# Design review: a minibinder against Chlamydia HPr

The target is HPr from Chlamydia, a small phosphocarrier protein. Its binding site is a mostly helical surface, with a hydrophobic patch bordered by basic side chains and loops.

Target sequence: MSGGNDSVLHRPVEAPLMEDGELSAVFTIRNSSGIHVRPAGTIVKLFEGEECEATLTYLGKTVNARSVMSILMLGASYNGEVAVHIKGPSASRVMQKLSEVFNSGFGEL

Starting binder, 85 residues: PPPDPDDEFLELTAAVIIDAYAVFKNDKKLLRALVRRALKDVEDLEYYKELISDDEYIEKIAKEKGKSEELTKEVAKWLKEYLSQ

Structure prediction before any mutation:
């Protein structure tokens, strides 16, 4: 009974279907200028009006994703990898939008 | 033809400069480095320098960002001095 089937029943209930969404992803910076003011502003704007907590991590430094100045201080550059962590009911929606802007090089390709 | 600035980008850049001043006004080296980084990708820098030297423009952006009148006057004055160098 206990040894047979716990991975199937408990895994979906505990991890992805818990009340608060929590997602992490790593994005590569594809634009040659990196995360300067315009990309930082694009990131912050995606979080406006969204119910979530979000951070960006670059080379071991973690900043608040809702502050353009903090994101700019990362110094994240071309070909660098940025880890994004989002917690809250908006996590999936915002992560999808972030994927789109990172993949397009923030419109700077 | 005249420059075609991206108003949203230019206003965001001004907001970043105002925030940097509010936080780092007592660290002149860091403040100047942050402002230089914020201005790095402004295409028409001479036009932009004139824009952010306008007290009314800085007052508009600072008010939209909830900054006090005192801080707004301080950063407007600091910007004119910074840009004159």
């Amino acid at each position: 009974m206990s040894g047979g089937n716990d991975s199937v029943l408990h895994r979906p209930v505990e991890a992805p279907l818990m009340e608060d969404g929590e997602l992490s992803a790593v994005f590569t910076i594809r634009n040659s200028s990196g995360i300067h003011v315009r990309p930082a502003g694009t990131i912050v704007k995606l979080f406006e009006g969204e119910e979530c907590e979000a951070t960006l991590t670059y080379l071991g430094k973690t900043v608040n994703a809702r502050s353009v100045m903090s994101i700019l201080m990362l110094g994240a550059s071309y070909n660098g990898e940025v880890a994004v962590h989002i917690k809250g009911p908006s996590a999936s929606r915002v992560m999808q939008k972030l994927s789109e802007v990172f993949n397009s090089g923030f419109g700077e390709l | 033809p005249p420059p075609d600035p991206d108003d949203e980008f230019l206003e965001l850049t001004a907001a970043v400069i105002i925030d940097a001043y509010a936080v780092f006004k007592n660290d002149k080296k860091l403040l100047r480095a942050l402002v230089r980084r914020a201005l790095k990708d402004v295409e028409d820098l001479e036009y932009y320098k004139e824009l952010i030297s306008d007290d009314e423009y800085i007052e508009k952006i600072a008010k939209e960002k909830g900054k006090s009148e005192e801080l707004t006057k301080e950063v407007a004055k600091w910007l004119k001095e910074y840009l004159s160098q």

On the target, V37, V68, M69, L72 and M73 form the patch, R38 and K45 supply positive charge, and S33, H36 and G75 lie in loops. The starting binder's first helix pairs D6 and E8 with the basic residues, rests F9 against target R38, and lays L12, V16, V23 and F24 along the patch. Binder R37, in the second helix, hydrogen-bonds to the backbone of target L72, and binder D41, in the following loop, meets target H36.

All structures and binding outcomes here are predictions, with no experimental measurements behind them. Each design is built on and compared with the reference, the best design so far.

## Around target M69 and the neighboring loops

Once A20->M and D54->S are adopted, the binder is predicted to bind the target more loosely. Binder A20, in the first helix, only grazes target M69, and loop residue D54 has no stable contact. The new complex cannot be placed reliably, so contacts offer no explanation, and the starting design remains the reference.

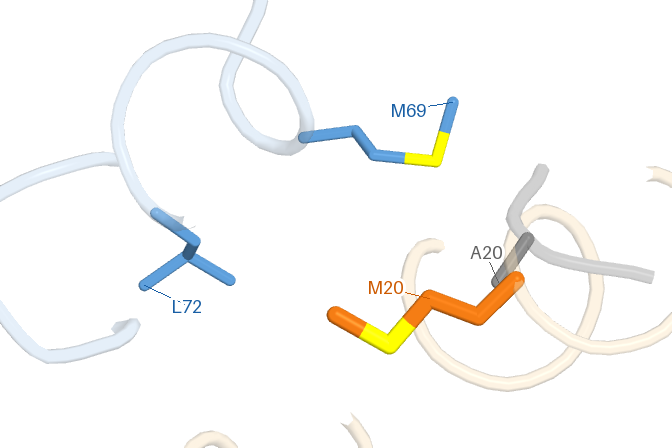
A20->M is shown with the old side chain in gray, the new one in orange, and target M69 and L72 in blue. Each close-up shows one of several predicted models, with close polar atoms joined by dashes; the text goes by what most predictions agree on, which may be fewer bonds.

After V23->E and D41->G, the predicted affinity is higher. Binder position 23 gives up most of its packing on target M69, while binder D19 moves against that methionine. Glycine at loop position 41 loses the hydrogen bond to target H36. Loop flexibility may outweigh the lost contacts, but this design cannot separate the two replacements. Both are carried forward.

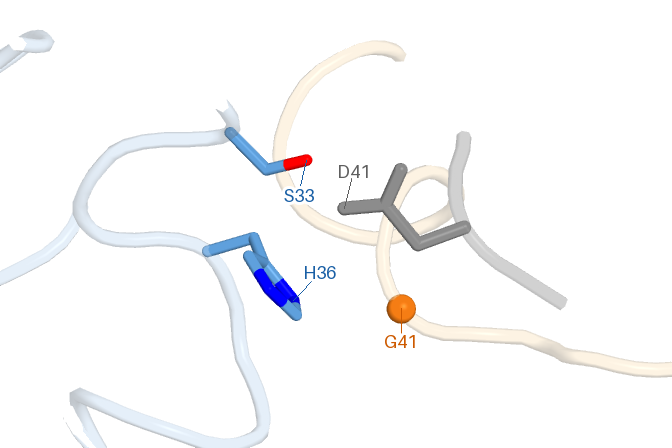
D41->G is shown beside target S33 and H36.

Following E23->F and R37->E, the binder is expected to bind less tightly. In the reference, binder E23 skims target M69, while binder R37 hydrogen-bonds to the L72 backbone and lies against L72 and G75. Glutamate cannot donate that bond, which is a plausible cost, although there is no dependable model of the new complex. Neither replacement is kept.

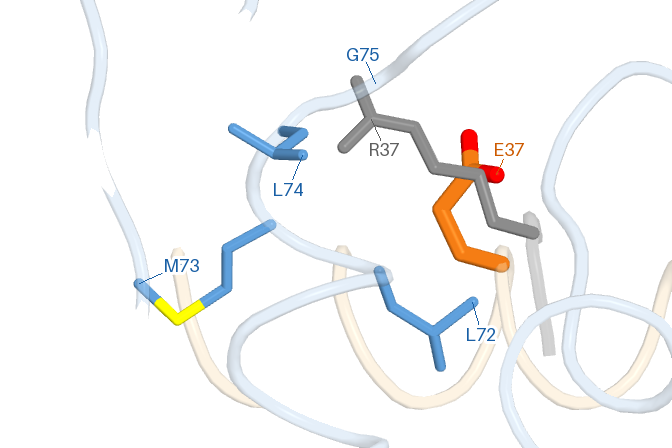
R37->E is shown with target L72, M73, L74 and G75.

With A20->V in place, the modelled binder holds the target more tightly. Valine packs against target M69, which alanine hardly reaches, and binder D19 stops packing there. A compact hydrophobic side chain probably suits the methionine better than a neighboring carboxylate does. This design becomes the reference.

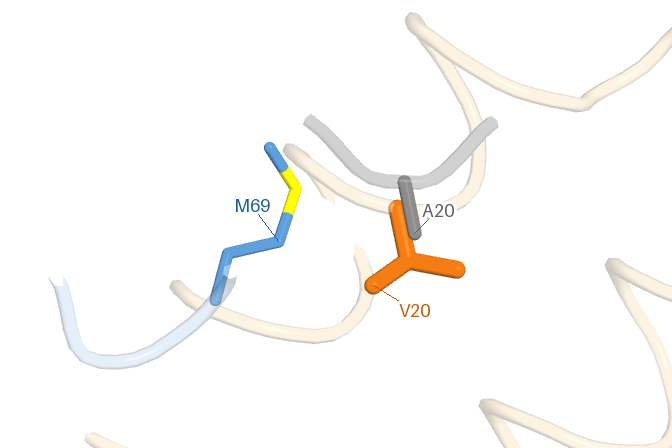
A20->V is shown next to target M69.

## Around target V37 and R38, and behind the interface

After T13->S, the computed affinity is much lower. Both side chains at this first-helix position only brush target V37, so the contacts do not explain the drop. Threonine's extra methyl group may support local packing, and the reference retains it.

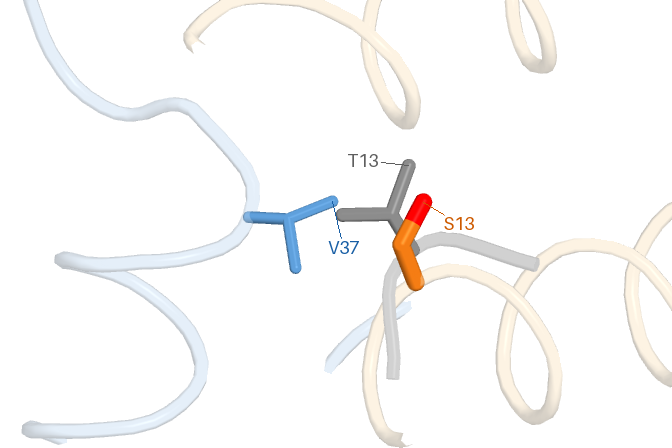
T13->S is shown near target V37.

Following A33->L and V42->I, the binder is predicted to bind more tightly. Binder position 33 is in the second helix and 42 is in the loop, and neither has a lasting target contact before or after. The larger hydrophobic side chains might steady the binder's own fold, though their individual effects are unknown. Both join the reference.

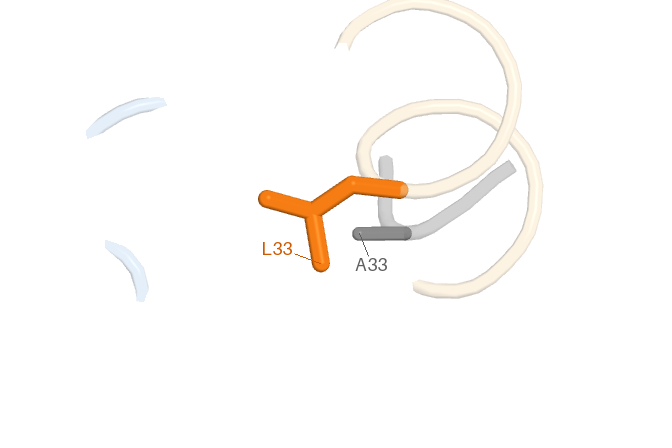
A33->L is shown with no target residue close enough to be drawn.

Once D6->E, F9->D, V20->M and K40->R are adopted, the modelled binding is looser. Binder position 6 loses its salt bridge to target R38, and position 9 keeps R38 but loses target V37. Binder M20 reaches L72 as well as M69. In the loop, R40 keeps lysine's hydrogen bond to the target S33 backbone and trades packing there for a backbone hydrogen bond with H36. The losses around target V37 and R38 may outweigh the additions, and all four replacements are dropped.

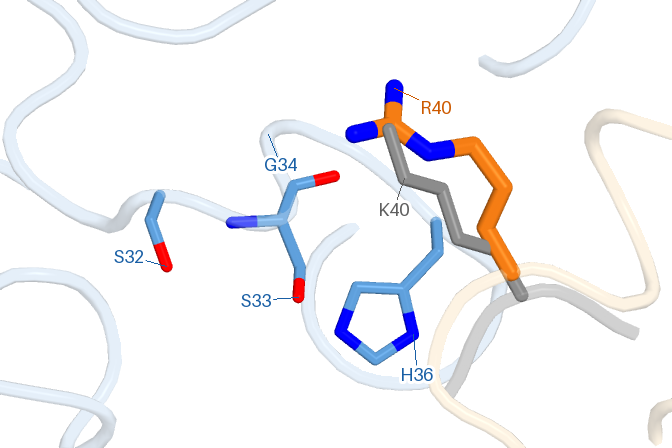
K40->R is shown with target S32, S33, G34 and H36.

After E11->S, T13->I, L30->E and I42->V, the predicted affinity is far lower. Binder I13 presses on target V37 more fully than threonine does, but the salt bridge from binder D6 to target R38 disappears. The other three positions make no steady target contact in either form. Added hydrophobic contact is evidently not enough to carry this combination, and the reference stands.

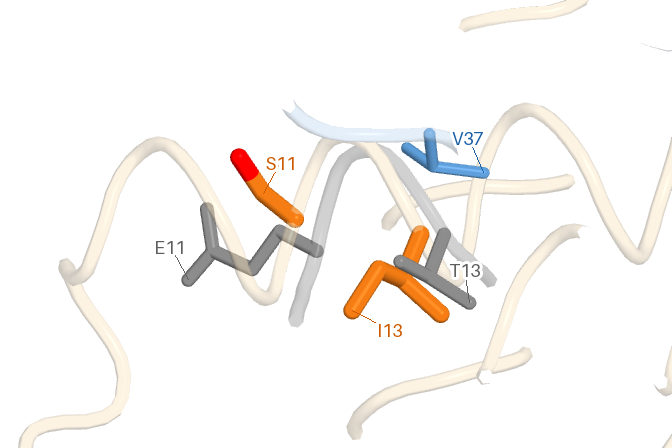
T13->I and E11->S are shown with target V37.

Following E8->R and F9->L, the binder is expected to bind much less tightly. Binder E8 lies at the edge of contact with target K45, and arginine puts a positive charge close to that lysine. Leucine preserves phenylalanine's contacts with target V37 and R38. Charge repulsion is the more visible explanation, although losing the aromatic ring could also matter. Neither replacement is retained.

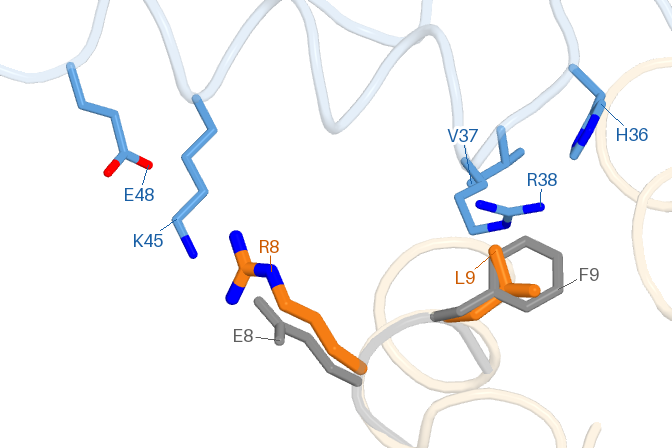
F9->L and E8->R are shown with target H36, V37, R38, K45 and E48.

Once D6->E, D7->E, E23->V and L30->Q are adopted, the binder is predicted to hold the target more tightly. Binder E6 keeps the salt bridge to target R38, and the restored V23 again packs against M69. Positions 7 and 30 stay off the interface, while binder R37 loses a hydrogen bond to the target M73 backbone. Nonpolar cover for M69 is a reasonable source of the gain, but no replacement is isolated. All four enter the reference.

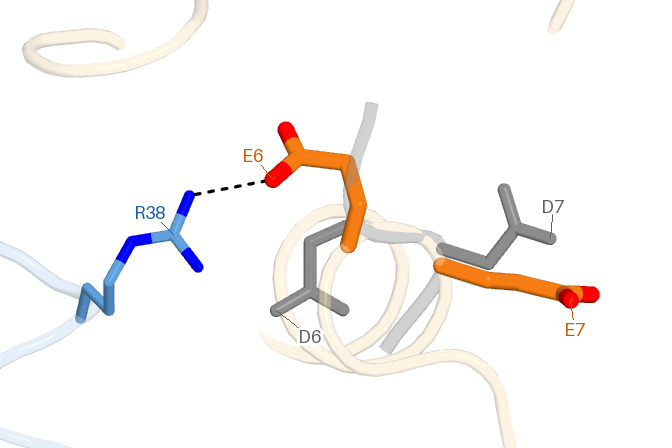
D6->E and D7->E are shown with target R38.

## The middle of the hydrophobic patch

After A38->V, the computed affinity is much lower. Binder A38, in the second helix, lightly touches target V37 and L72. Valine packs against target V37, but binder R37 stops packing on L72, and binder K40 loses both its hydrogen bond and its packing at target S33. The extra bulk seems to disturb the seating of the helix and adjoining loop, so alanine stays.

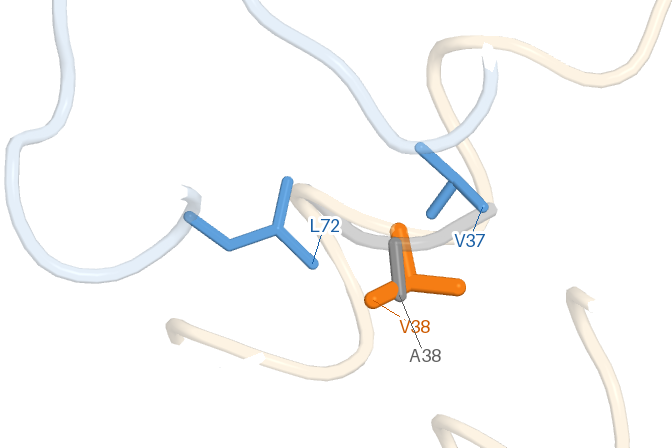
A38->V is shown with target V37 and L72.

Following V16->S, the modelled binder binds far less tightly. Binder V16 sits against target V68, which serine scarcely reaches. Binder T13 gains packing on target V37, while K40 loses its packing on S33 and its backbone hydrogen bond with H36. A small polar group probably leaves the hydrophobic patch poorly covered, and valine is retained.

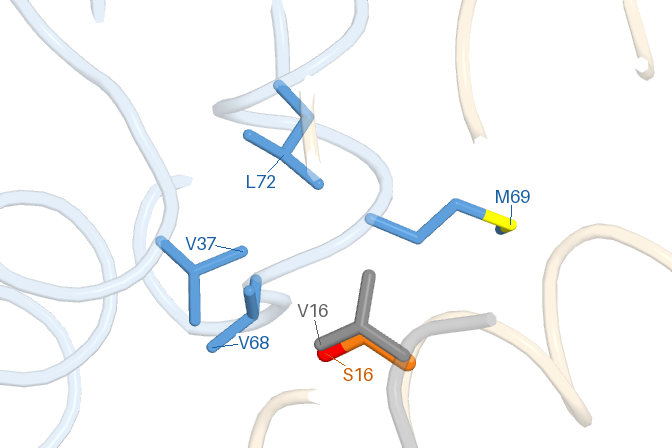
V16->S is shown with target V37, V68, M69 and L72.

## The loop facing target S33 and H36

With G41->D adopted, the predicted binding is looser. Restoring the binder's original aspartate recovers its hydrogen bond and packing with target H36. However, neighboring K40 loses its own backbone hydrogen bond with H36 and its packing on target S33. This reversal isolates a benefit of glycine, which stays, and suggests that the K40 arrangement is worth more than direct contact from position 41.

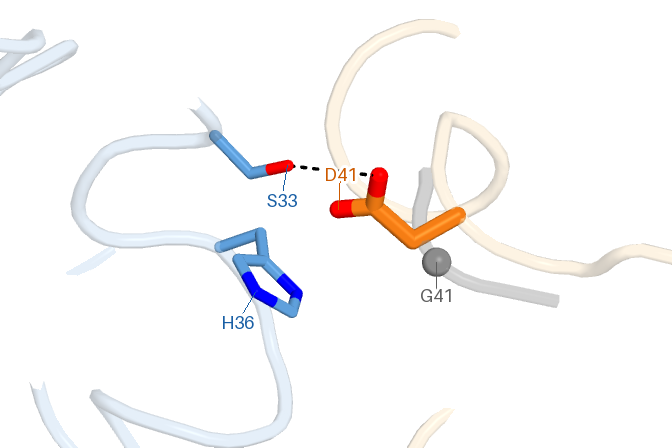
G41->D is shown beside target S33 and H36.

After G41->P, the expected affinity is lower. Proline rests on target H36, which glycine only grazes, and binder R37 gains a hydrogen bond to the M73 backbone. Binder K40, though, loses its hold on target S33 and its backbone bond with H36. Both aspartate and proline restrict the backbone more than glycine, so this loop may need glycine's freedom to position K40. The reference is unchanged.

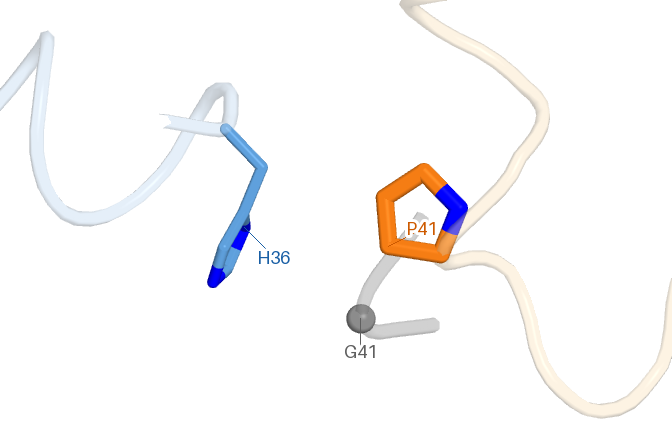
G41->P is shown beside target H36.

## The flanks of the hydrophobic patch

Following F9->D, the binder is predicted to bind less tightly. Aspartate still touches target R38 but gives up the ring's contact with target V37. Elsewhere, binder E6 loses its salt bridge, binder R37 its packing on G75, and K40 its hydrogen bond to target S33. Despite the nearby positive charge, this position appears to need hydrophobic bulk, and phenylalanine stays.

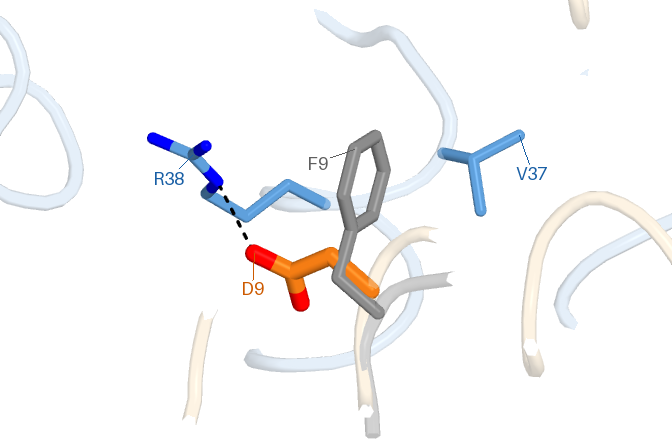
F9->D is shown with target V37 and R38.

Once D19->M is adopted, the modelled binding is much looser. Binder D19, in the first helix, hardly meets target M69, whereas methionine packs on both M69 and L72. Binder V16, L34 and R37 also gain contacts. Against this, F9 leaves target V37, and K40 loses its hydrogen bonds with target S33 and H36. The added packing may draw the binder away from its loop contacts, and the replacement is dropped.

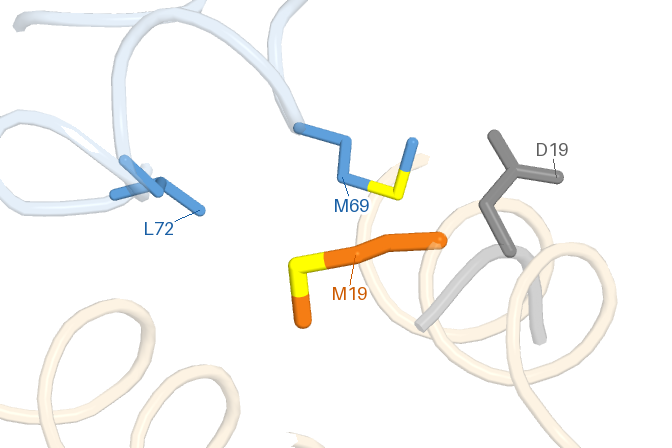
D19->M is shown with target M69 and L72.

After F9->L and R37->Y, the predicted affinity is far lower. Binder L9 keeps contact with target R38 but loses target V37. Tyrosine gives up arginine's hydrogen bond to the L72 backbone and only skims target H36, L72 and G75. A rigid ring probably substitutes poorly for a long, flexible hydrogen-bond donor, though either replacement could contribute. Neither is kept.

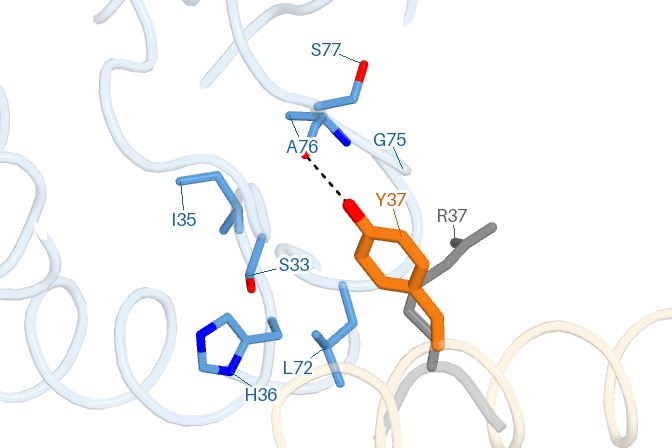
R37->Y is shown with nearby target residues, including S33, H36, L72 and G75.

## The whole interface

The best design is the reference established by D6->E, D7->E, E23->V and L30->Q. It also carries A20->V, A33->L, D41->G and V42->I, and position 23 is back to its starting valine. It is predicted to bind far more tightly than the starting binder, and its interface is modelled with confidence.

Final sequence: PPPDPEEEFLELTAAVIIDVYAVFKNDKKQLRLLVRRALKGIEDLEYYKELISDDEYIEKIAKEKGKSEELTKEVAKWLKEYLSQ

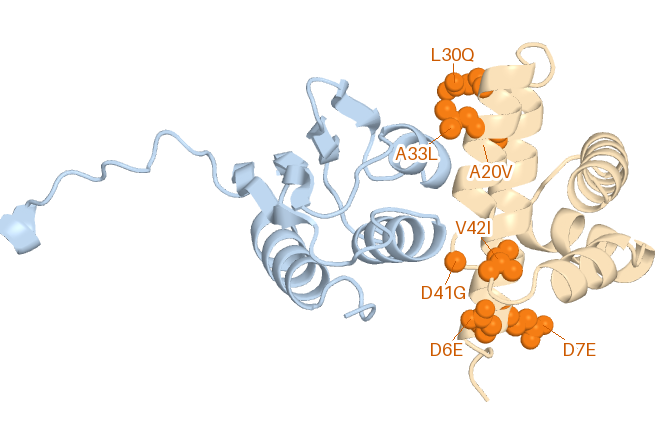
The final complex is shown with the target in pale blue, the binder in pale orange, and side chains that differ from the start as orange spheres.

The predictions favor a first helix with a continuous hydrophobic face: binder F9 on target V37 and R38, L12 on V37, V16 on V68, V20 and V23 on M69, and F24 on M73, joined there by L34 from the second helix. Single replacements support phenylalanine at 9, threonine at 13, and valine at 16 and 20. Acidic side chains at binder positions 6 and 8 complement target R38 and K45.

They also favor long hydrogen-bond donors facing the target's backbone, with binder R37 at target L72 and binder K40 at target S33 and H36, although neither position is tested alone. A small alanine at binder position 38 and a flexible glycine at 41 appear to preserve that arrangement. The changes to avoid, by these predictions, are small polar residues on the hydrophobic face, probably positive charge near target K45, and added bulk at binder positions 19, 38 or 41, where better local packing comes with a weaker hold by K40.